Target, calmodulin-like protein 11: MAEILSEEQIVEFKEAFCLFDKDGDGCISIEELATVTRSLDQNPTEEELLDMIKEVDTDCNGTIEFSEFLNLMANRIKETDADEELKEAFKVFDKDQNGFISATELRHVMINLGEKLTDDEVKQMIEEADLDGDGQVNFDEFVKMMMTVG

Starting binder, a 94-residue minibinder: SDDNLLKKLSKKDQKLVKKFFKIMDEIKDILDDDDFDDEDDKKIEELLKEGLMAMTLFLMRSKEPVARKIYYILKFYYKPILRRFRRRRRRRRQ

Backbone model:
């Protein structure tokens, strides 16, 4: 449920919800969902949009309220242990399991997702997360980046 | 171990992830320019909103087990760019 989300995650998801809720009425309509989806160069069918609504629309009113949205997001990103989720995400980067994300590891992960970073771009990502200035990102730095507002 | 993460997604989720990266590339191109004006800030703000919408739609729609890991990777890419923009904006307003 939404109670397992951090305060930062709730703030971030609220911000996202407000972007979908174009008229600010506190609910996301199927039309608003379609508008956002099309703005992202997607071509949704009515069936696809309805499937997304049905998964979250517990009161069956054809819209997504913020509480329903939060419950969906919480279910998508949480298991029984939030620390375990972040550890699993960190392991995607830290293939050597030495406790650090190196520039090489970061570049490799991003290439696998289709994003080829320049040396400067990789360096900047590391620098933003690297609190102790050692040129790598440890798990505590990773968690801080993921869990802080801004 | 996690090679070919993108290919574990449906084709439409692959397209959405690629759209997210295009948005982030646009932001980075503007941020690499030393010119500080309000129009650039407004453009980056809109692109950051689009990036957030893309990550959110991805998380809402993707049913693949790997989607959670990819979401955190996208977020780890997004957050440094957001921080870089906020530092730039603070400097202009001082």
């Amino acid at each position: 449920m939404a109670e397992i989300l951090s305060e930062e995650q709730i703030v971030e998801f609220k911000e996202a919800f407000c972007l979908f809720d174009k008229d600010g009425d506190g609910c996301i309509s199927i039309e608003e969902l379609a508008t956002v989806t099309r703005s992202l160069d997607q071509n949704p069918t009515e069936e696809e949009l309805l499937d997304m609504i049905k998964e979250v629309d517990t009161d069956c009113n054809g819209t997504i309220e913020f509480s329903e949205f939060l419950n969906l997001m919480a279910n998508r990103i949480k298991e029984t242990d939030a620390d375990e989720e972040l550890k699993e995400a960190f392991k995607v980067f830290d293939k050597d399991q030495n406790g650090f994300i190196s520039a090489t590891e970061l570049r490799h992960v991003m290439i696998n997702l289709g994003e080829k970073l320049t040396d400067d771009e990789v360096k900047q990502m590391i620098e933003e997360a690297d609190l102790d200035g050692d040129g790598q990102v440890n798990f505590d730095e990773f968690v801080k980046m993921m869990m802080t507002v801004g | 171990s996690d090679d070919n993460l993108l290919k574990k997604l449906s084709k439409k989720d692959q397209k959405l992830v690629k759209k997210f990266f295009k948005i982030m590339d646009e932001i980075k191109d503007i941020l690499d320019d030393d010119d500080f004006d309000d129009e650039d800030d407004k453009k980056i703000e809109e692109l950051l909103k689009e990036g957030l919408m893309a990550m959110t739609l991805f998380l809402m729609r993707s049913k693949e087990p790997v989607a959670r890991k990819i979401y955190y990777i996208l977020k780890f890419y997004y957050k440094p760019i957001l921080r870089r923009f906020r530092r730039r904006r603070r400097r202009r307003r001082q």

The site spans both lobes of the target. In the N-terminal lobe, F13, F20, L40, F69 and M73 form a hydrophobic surface that holds the binder's second helix. In the C-terminal lobe, F93, L113, M125, M145 and M146 receive its third helix, while its first helix lies across both lobes. Acidic target residues, including E12, E115 and E128, line the edges. All structures and changes in binding described here come from computation, not experiment.

The first variant, L5M with P80L, is predicted to bind more tightly than the starting design. Binder position 5, in the N-terminal loop, rests on target L113 with either side chain. Position 80, in the third helix, keeps its packing against target M125 and M145 but leaves E128. Leucine suits those methionines and restores a backbone NH that proline lacks, so a more regular helix may contribute, although the mutations are not tested separately. This variant becomes the parent sequence, the design on which further mutations are made.

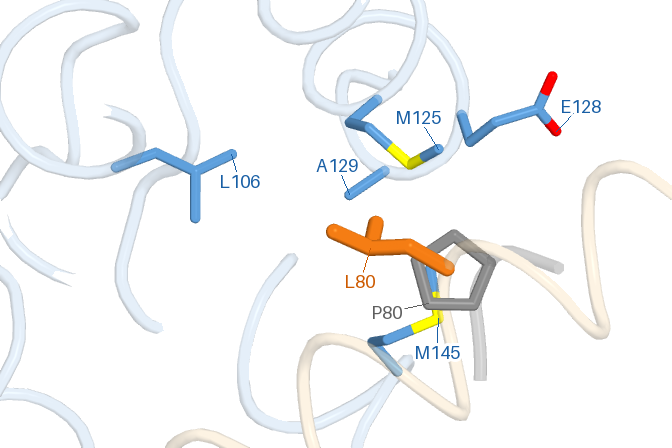
P80L near target M125, E128 and M145, with the old side chain in gray, the new one in orange and target residues in blue. Only one of the repeated predictions is pictured each time, with dashes for its possible hydrogen bonds; the text counts only contacts that most of the models share.

K75A with I81L is computed to be unfavorable. Binder K75, on the third helix, forms a salt bridge with target E12 and packs against M146; alanine loses the bridge and only grazes the methionine. Binder position 81 has no persistent target contact either way, so the missing lysine is the likelier cause.

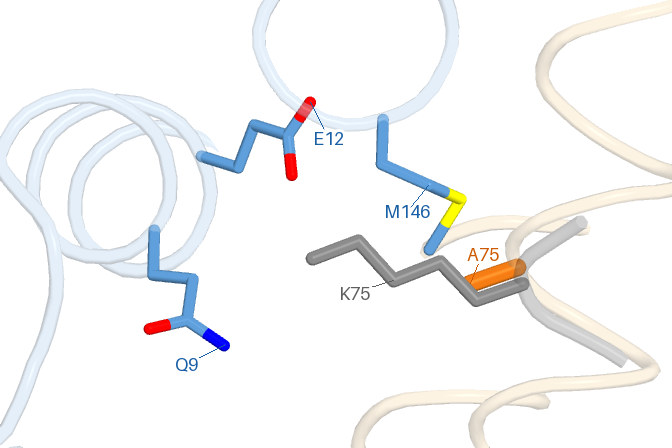
K75A with target Q9, E12 and M146.

Combining D3Y and M60Q underperforms in silico. The loop tyrosine gains packing against target H108 and N112. In the second helix, however, M60 reaches target F20, F69, L72 and M73, and glutamine loses contact with both aromatic rings. A polar amide is probably a poor occupant of this oily pocket.

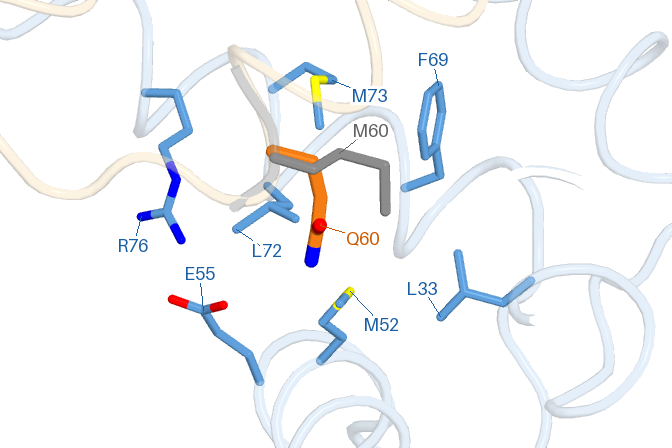
M60Q with target F69, L72, M73 and R76.

The variant carrying L16I and K79P is predicted to bind far more weakly. In the first helix, I16 keeps target Q42 but loses L40. Binder K79 pairs with target E12, packs on M145 and M146 and hydrogen-bonds to the T148 backbone; proline retains only the M145 contact. It may also distort the third helix, and neighboring binder F76 does lose its packing on target M146.

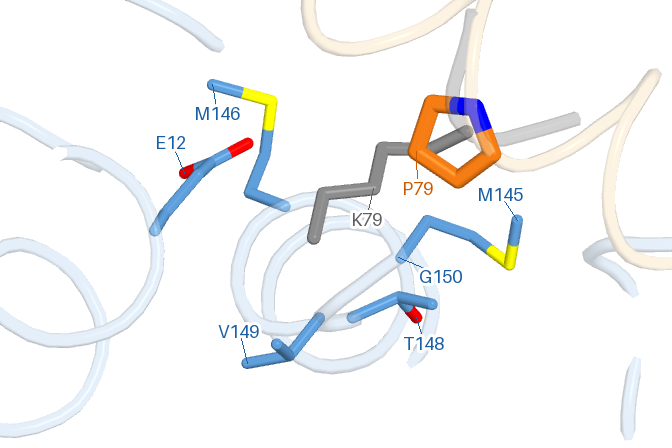
K79P with target E12, M145, M146 and T148.

K63P with Y71I is unfavorable in the calculation. Binder K63, in the loop between the second and third helices, gives up a salt bridge with target E55, and the proline merely brushes R76. Binder Y71 has only a marginal contact with target F13, which isoleucine loses. The lost charge pair or a stiffer loop could be responsible.

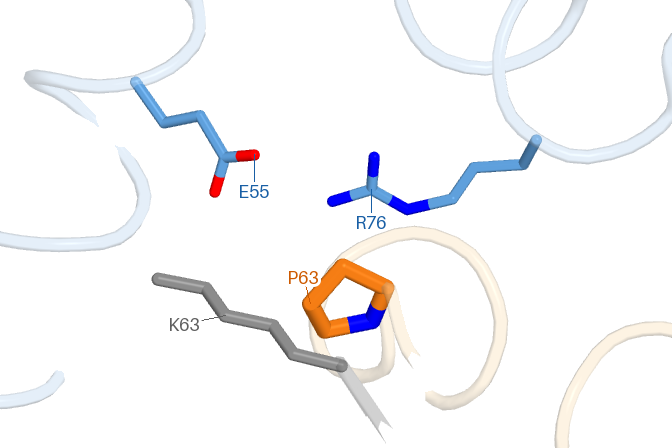
K63P with target E55 and R76.

Weaker binding is predicted for K79N with L80R. Asparagine loses the lysine's links to target E12 and T148 and scarcely reaches M145 and M146. R80 gains a salt bridge with target E128 and stays on M125, but leaves M145. The new charge pair apparently cannot repay these losses. Both replacements of K79 accompany a setback, which suggests its reach and charge matter, though neither is made alone.

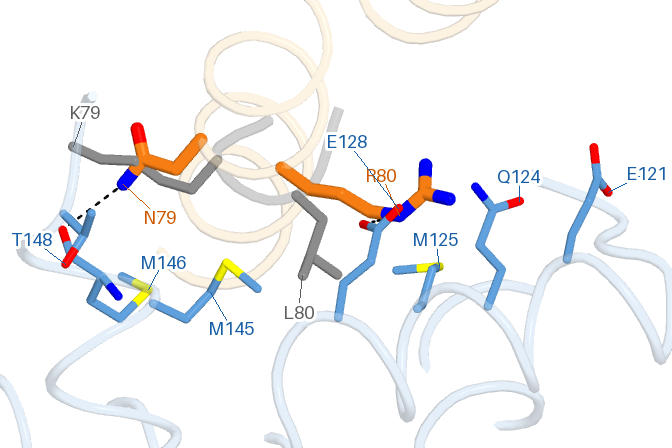
L80R and K79N with target M125, E128, M145, M146 and T148.

D25H with L80F performs about as well as the parent sequence in silico. In the first helix, histidine replaces a repulsion from target E115 with a hydrogen bond, but nearby binder K28 loses its salt bridge to that glutamate. F80 keeps target M125 and exchanges M145 for Q124 and E128. The gains and losses may simply cancel.

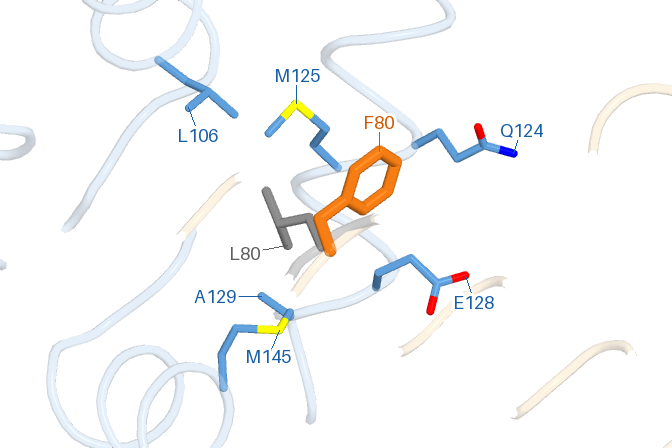
L80F with target Q124, M125, E128 and M145.

R61M with R83E leaves predicted binding essentially unchanged. In the second helix, M61 drops the arginine's hydrogen bond to target Q42 but still packs on target M52. In the third, E83 lies against target M145 as the arginine does. At these positions the aliphatic stretch of the side chain may matter more than its charge.

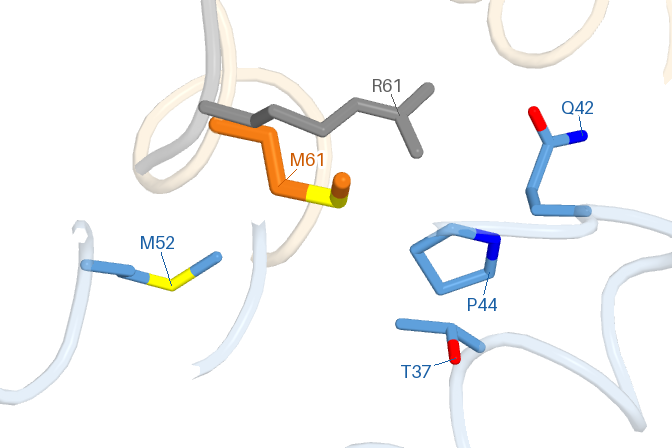
R61M with target T37, Q42 and M52.

F21K with L59E is computed to be strongly unfavorable. Binder F21, on the first helix, covers target M110, L113 and E115; lysine forms a salt bridge with E115 but abandons the hydrophobic residues. In the second helix, E59 loses the leucine's contact with target F13 and sets a carboxylate against M73. Each mutation puts a charge on a nonpolar surface, one in each lobe, and either or both could account for the large drop.

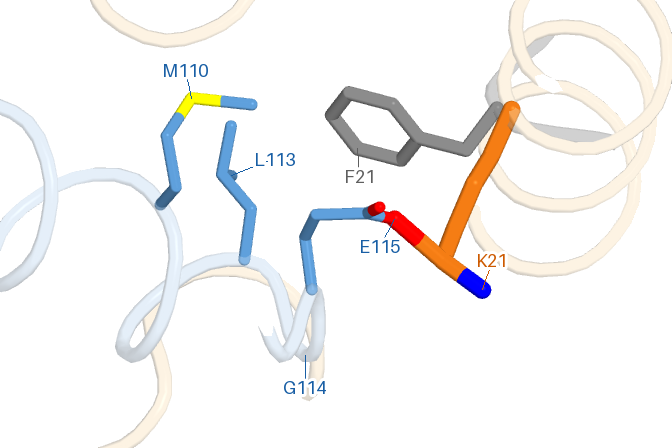
F21K with target M110, L113 and E115.

R68A with R84H, both in the third helix, outperforms the parent sequence in silico. Alanine gives up a salt bridge with target E79 and a hydrogen bond to the I77 backbone, leaving only light contact. H84 stays packed against target Q124 and E128, and its side chain now hydrogen-bonds to both. The compact ring may fit this polar edge better, but the contacts show no clear benefit from the alanine. Both mutations are carried forward.

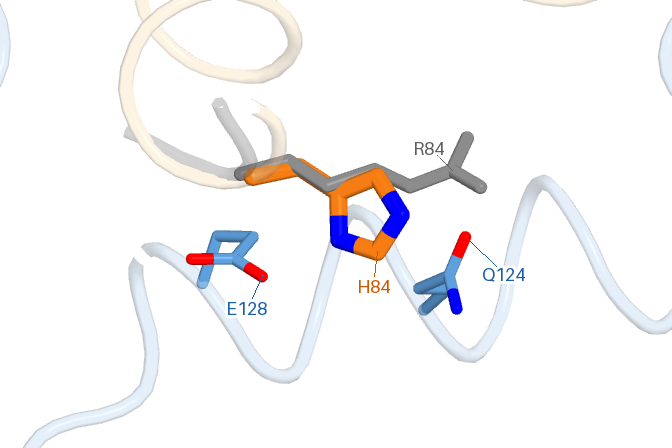
R84H with target Q124 and E128.

D3E with K12Q is computed to be neutral. Binder D3, which in the current parent sequence pairs with target K95, loses that salt bridge on becoming glutamate. In the first helix, Q12 likewise loses the lysine's bridge to target E48. These peripheral pairs seem to contribute little, perhaps because water competes for them.

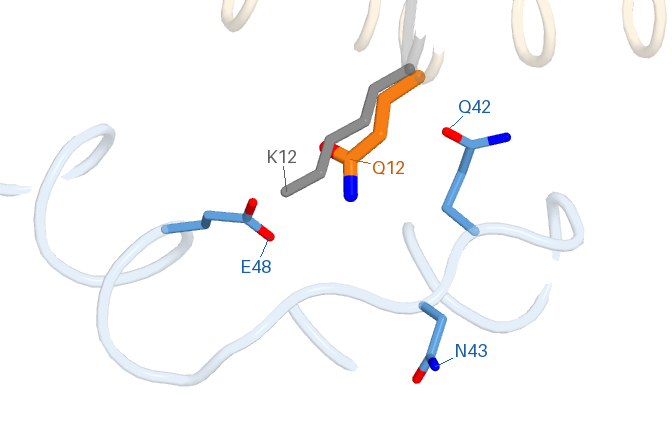
K12Q with target Q42, N43 and E48.

Predicted binding also holds steady with K28Y and L82Q. On the first helix, tyrosine trades salt bridges with target E115 and E121 for packing against E121 and M125, plausibly an even exchange. Binder position 82 only skims the target's terminal G150, whether leucine or glutamine.

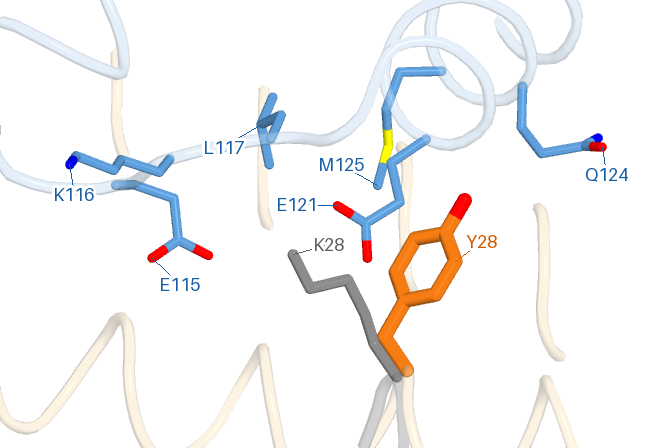
K28Y with target E115, E121 and M125.

S62D with K75E is predicted to bind more weakly. In the loop after the second helix, D62 loses the serine's backbone hydrogen bond to target R76. E75 still packs on target M146, but now presents a negative charge to E12, the lysine's former partner. Taken with K75A, this points to a preference for positive charge at binder position 75, although both variants carry a second mutation.

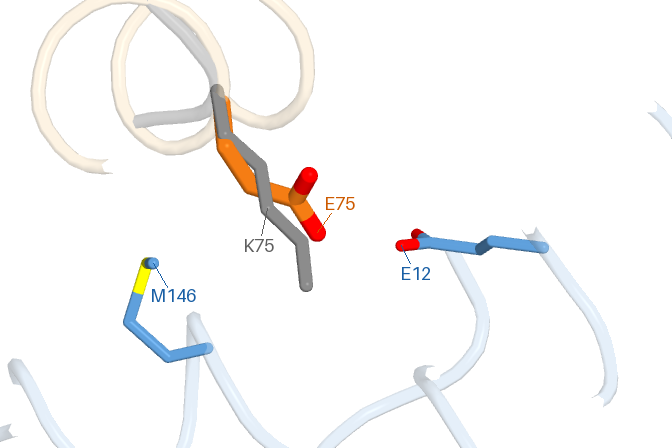
K75E with target E12 and M146.

I23Q with R86Y makes no appreciable difference in silico. Binder position 23, on the first helix, remains at the fringe of target L40. Toward the end of the third helix, Y86 loses the arginine's packing and hydrogen bond with target G150. A chain terminus is often mobile, which may explain why this contact seems dispensable.

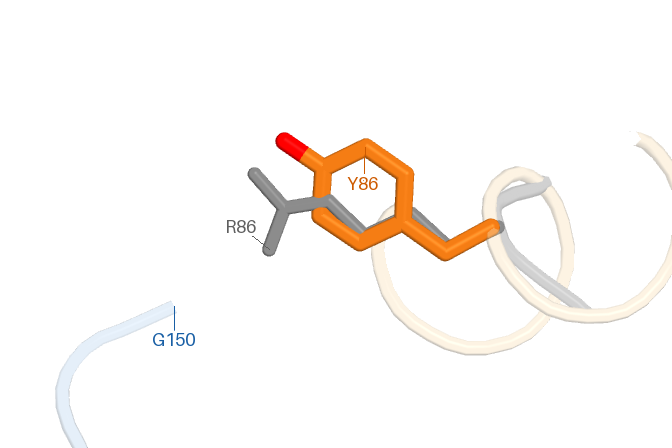
R86Y with target G150.

Tighter binding is predicted for L52K with I73V. In the second helix, binder K52 preserves the leucine's packing on target A16 and L19, while its amine forms a salt bridge with target E15 and a hydrogen bond to the G150 backbone. Lysine thus suits a boundary between nonpolar and acidic surface. In the third helix, V73 keeps target F93, V109 and L113 and adds V92, perhaps by settling in differently. Either mutation could supply the gain, and both enter the parent sequence.

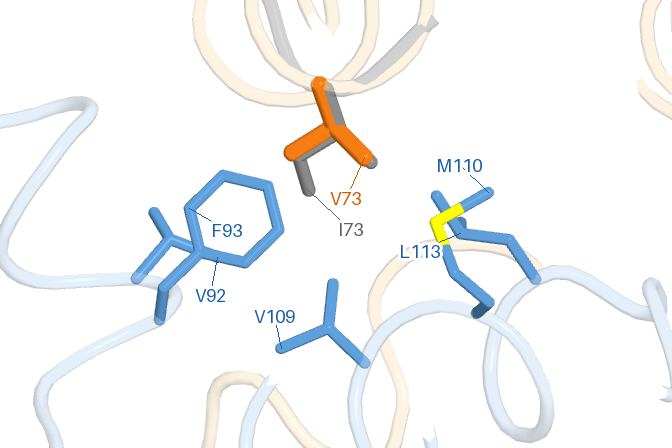
I73V with target V92, F93, V109 and L113.

D2P with K15P is computed to be roughly equivalent to the parent sequence. Binder D2, in the N-terminal loop, loses its salt bridge with target K95, and binder K15, in the first helix, loses its hydrogen bond to the target D41 backbone. The prolines make only glancing contacts, so these outlying interactions also appear expendable.

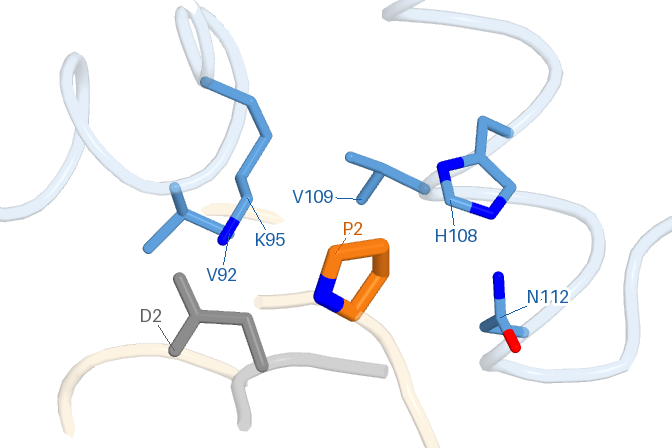
D2P with target K95, H108 and N112.

The best design overall carries L5M, L52K, R68A, I73V, P80L and R84H. It is predicted to bind far more tightly than the starting design, with a confidently modelled interface.

Final binder: SDDNMLKKLSKKDQKLVKKFFKIMDEIKDILDDDDFDDEDDKKIEELLKEGKMAMTLFLMRSKEPVAAKIYYVLKFYYKLILRHFRRRRRRRRQ

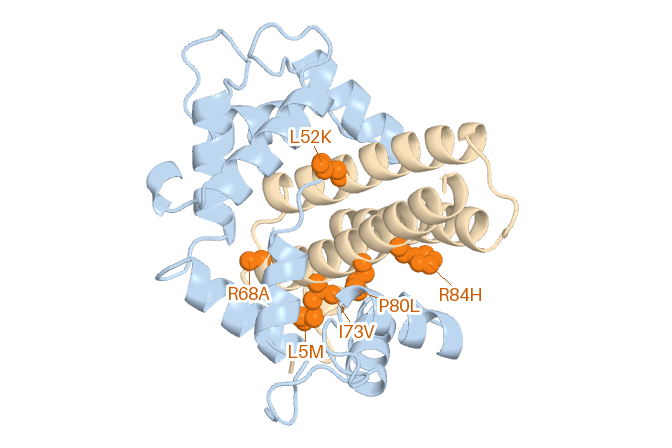
The final complex, with the target in pale blue, the binder in pale orange and the side chains that differ from the start as orange spheres.

The predictions favor a binder that fills both lobes with hydrophobic side chains. Binder L59 and M60 serve the N-terminal lobe, supported by M53, T56 and L57, while F21, V73 and L80 serve the C-terminal lobe alongside F76 and Y77. The case for M53, T56, L57, F76 and Y77 rests on modelled contacts alone, as they are never varied. Around this core, the favored residues are lysines at binder positions 52, 75 and 79, whose stems pack on the target while their amines reach its E15 or E12, and a histidine at 84 that hydrogen-bonds to target Q124 and E128. Because the mutations come in pairs, each individual preference remains an inference.

The changes to avoid, by these predictions, are charged or strongly polar groups at binder positions 21, 59 and 60, loss or reversal of the charge at 75 and 79, and proline at 63 or 79. Outlying binder positions such as 2, 12, 15, 23, 82 and 86 appear to leave much more freedom.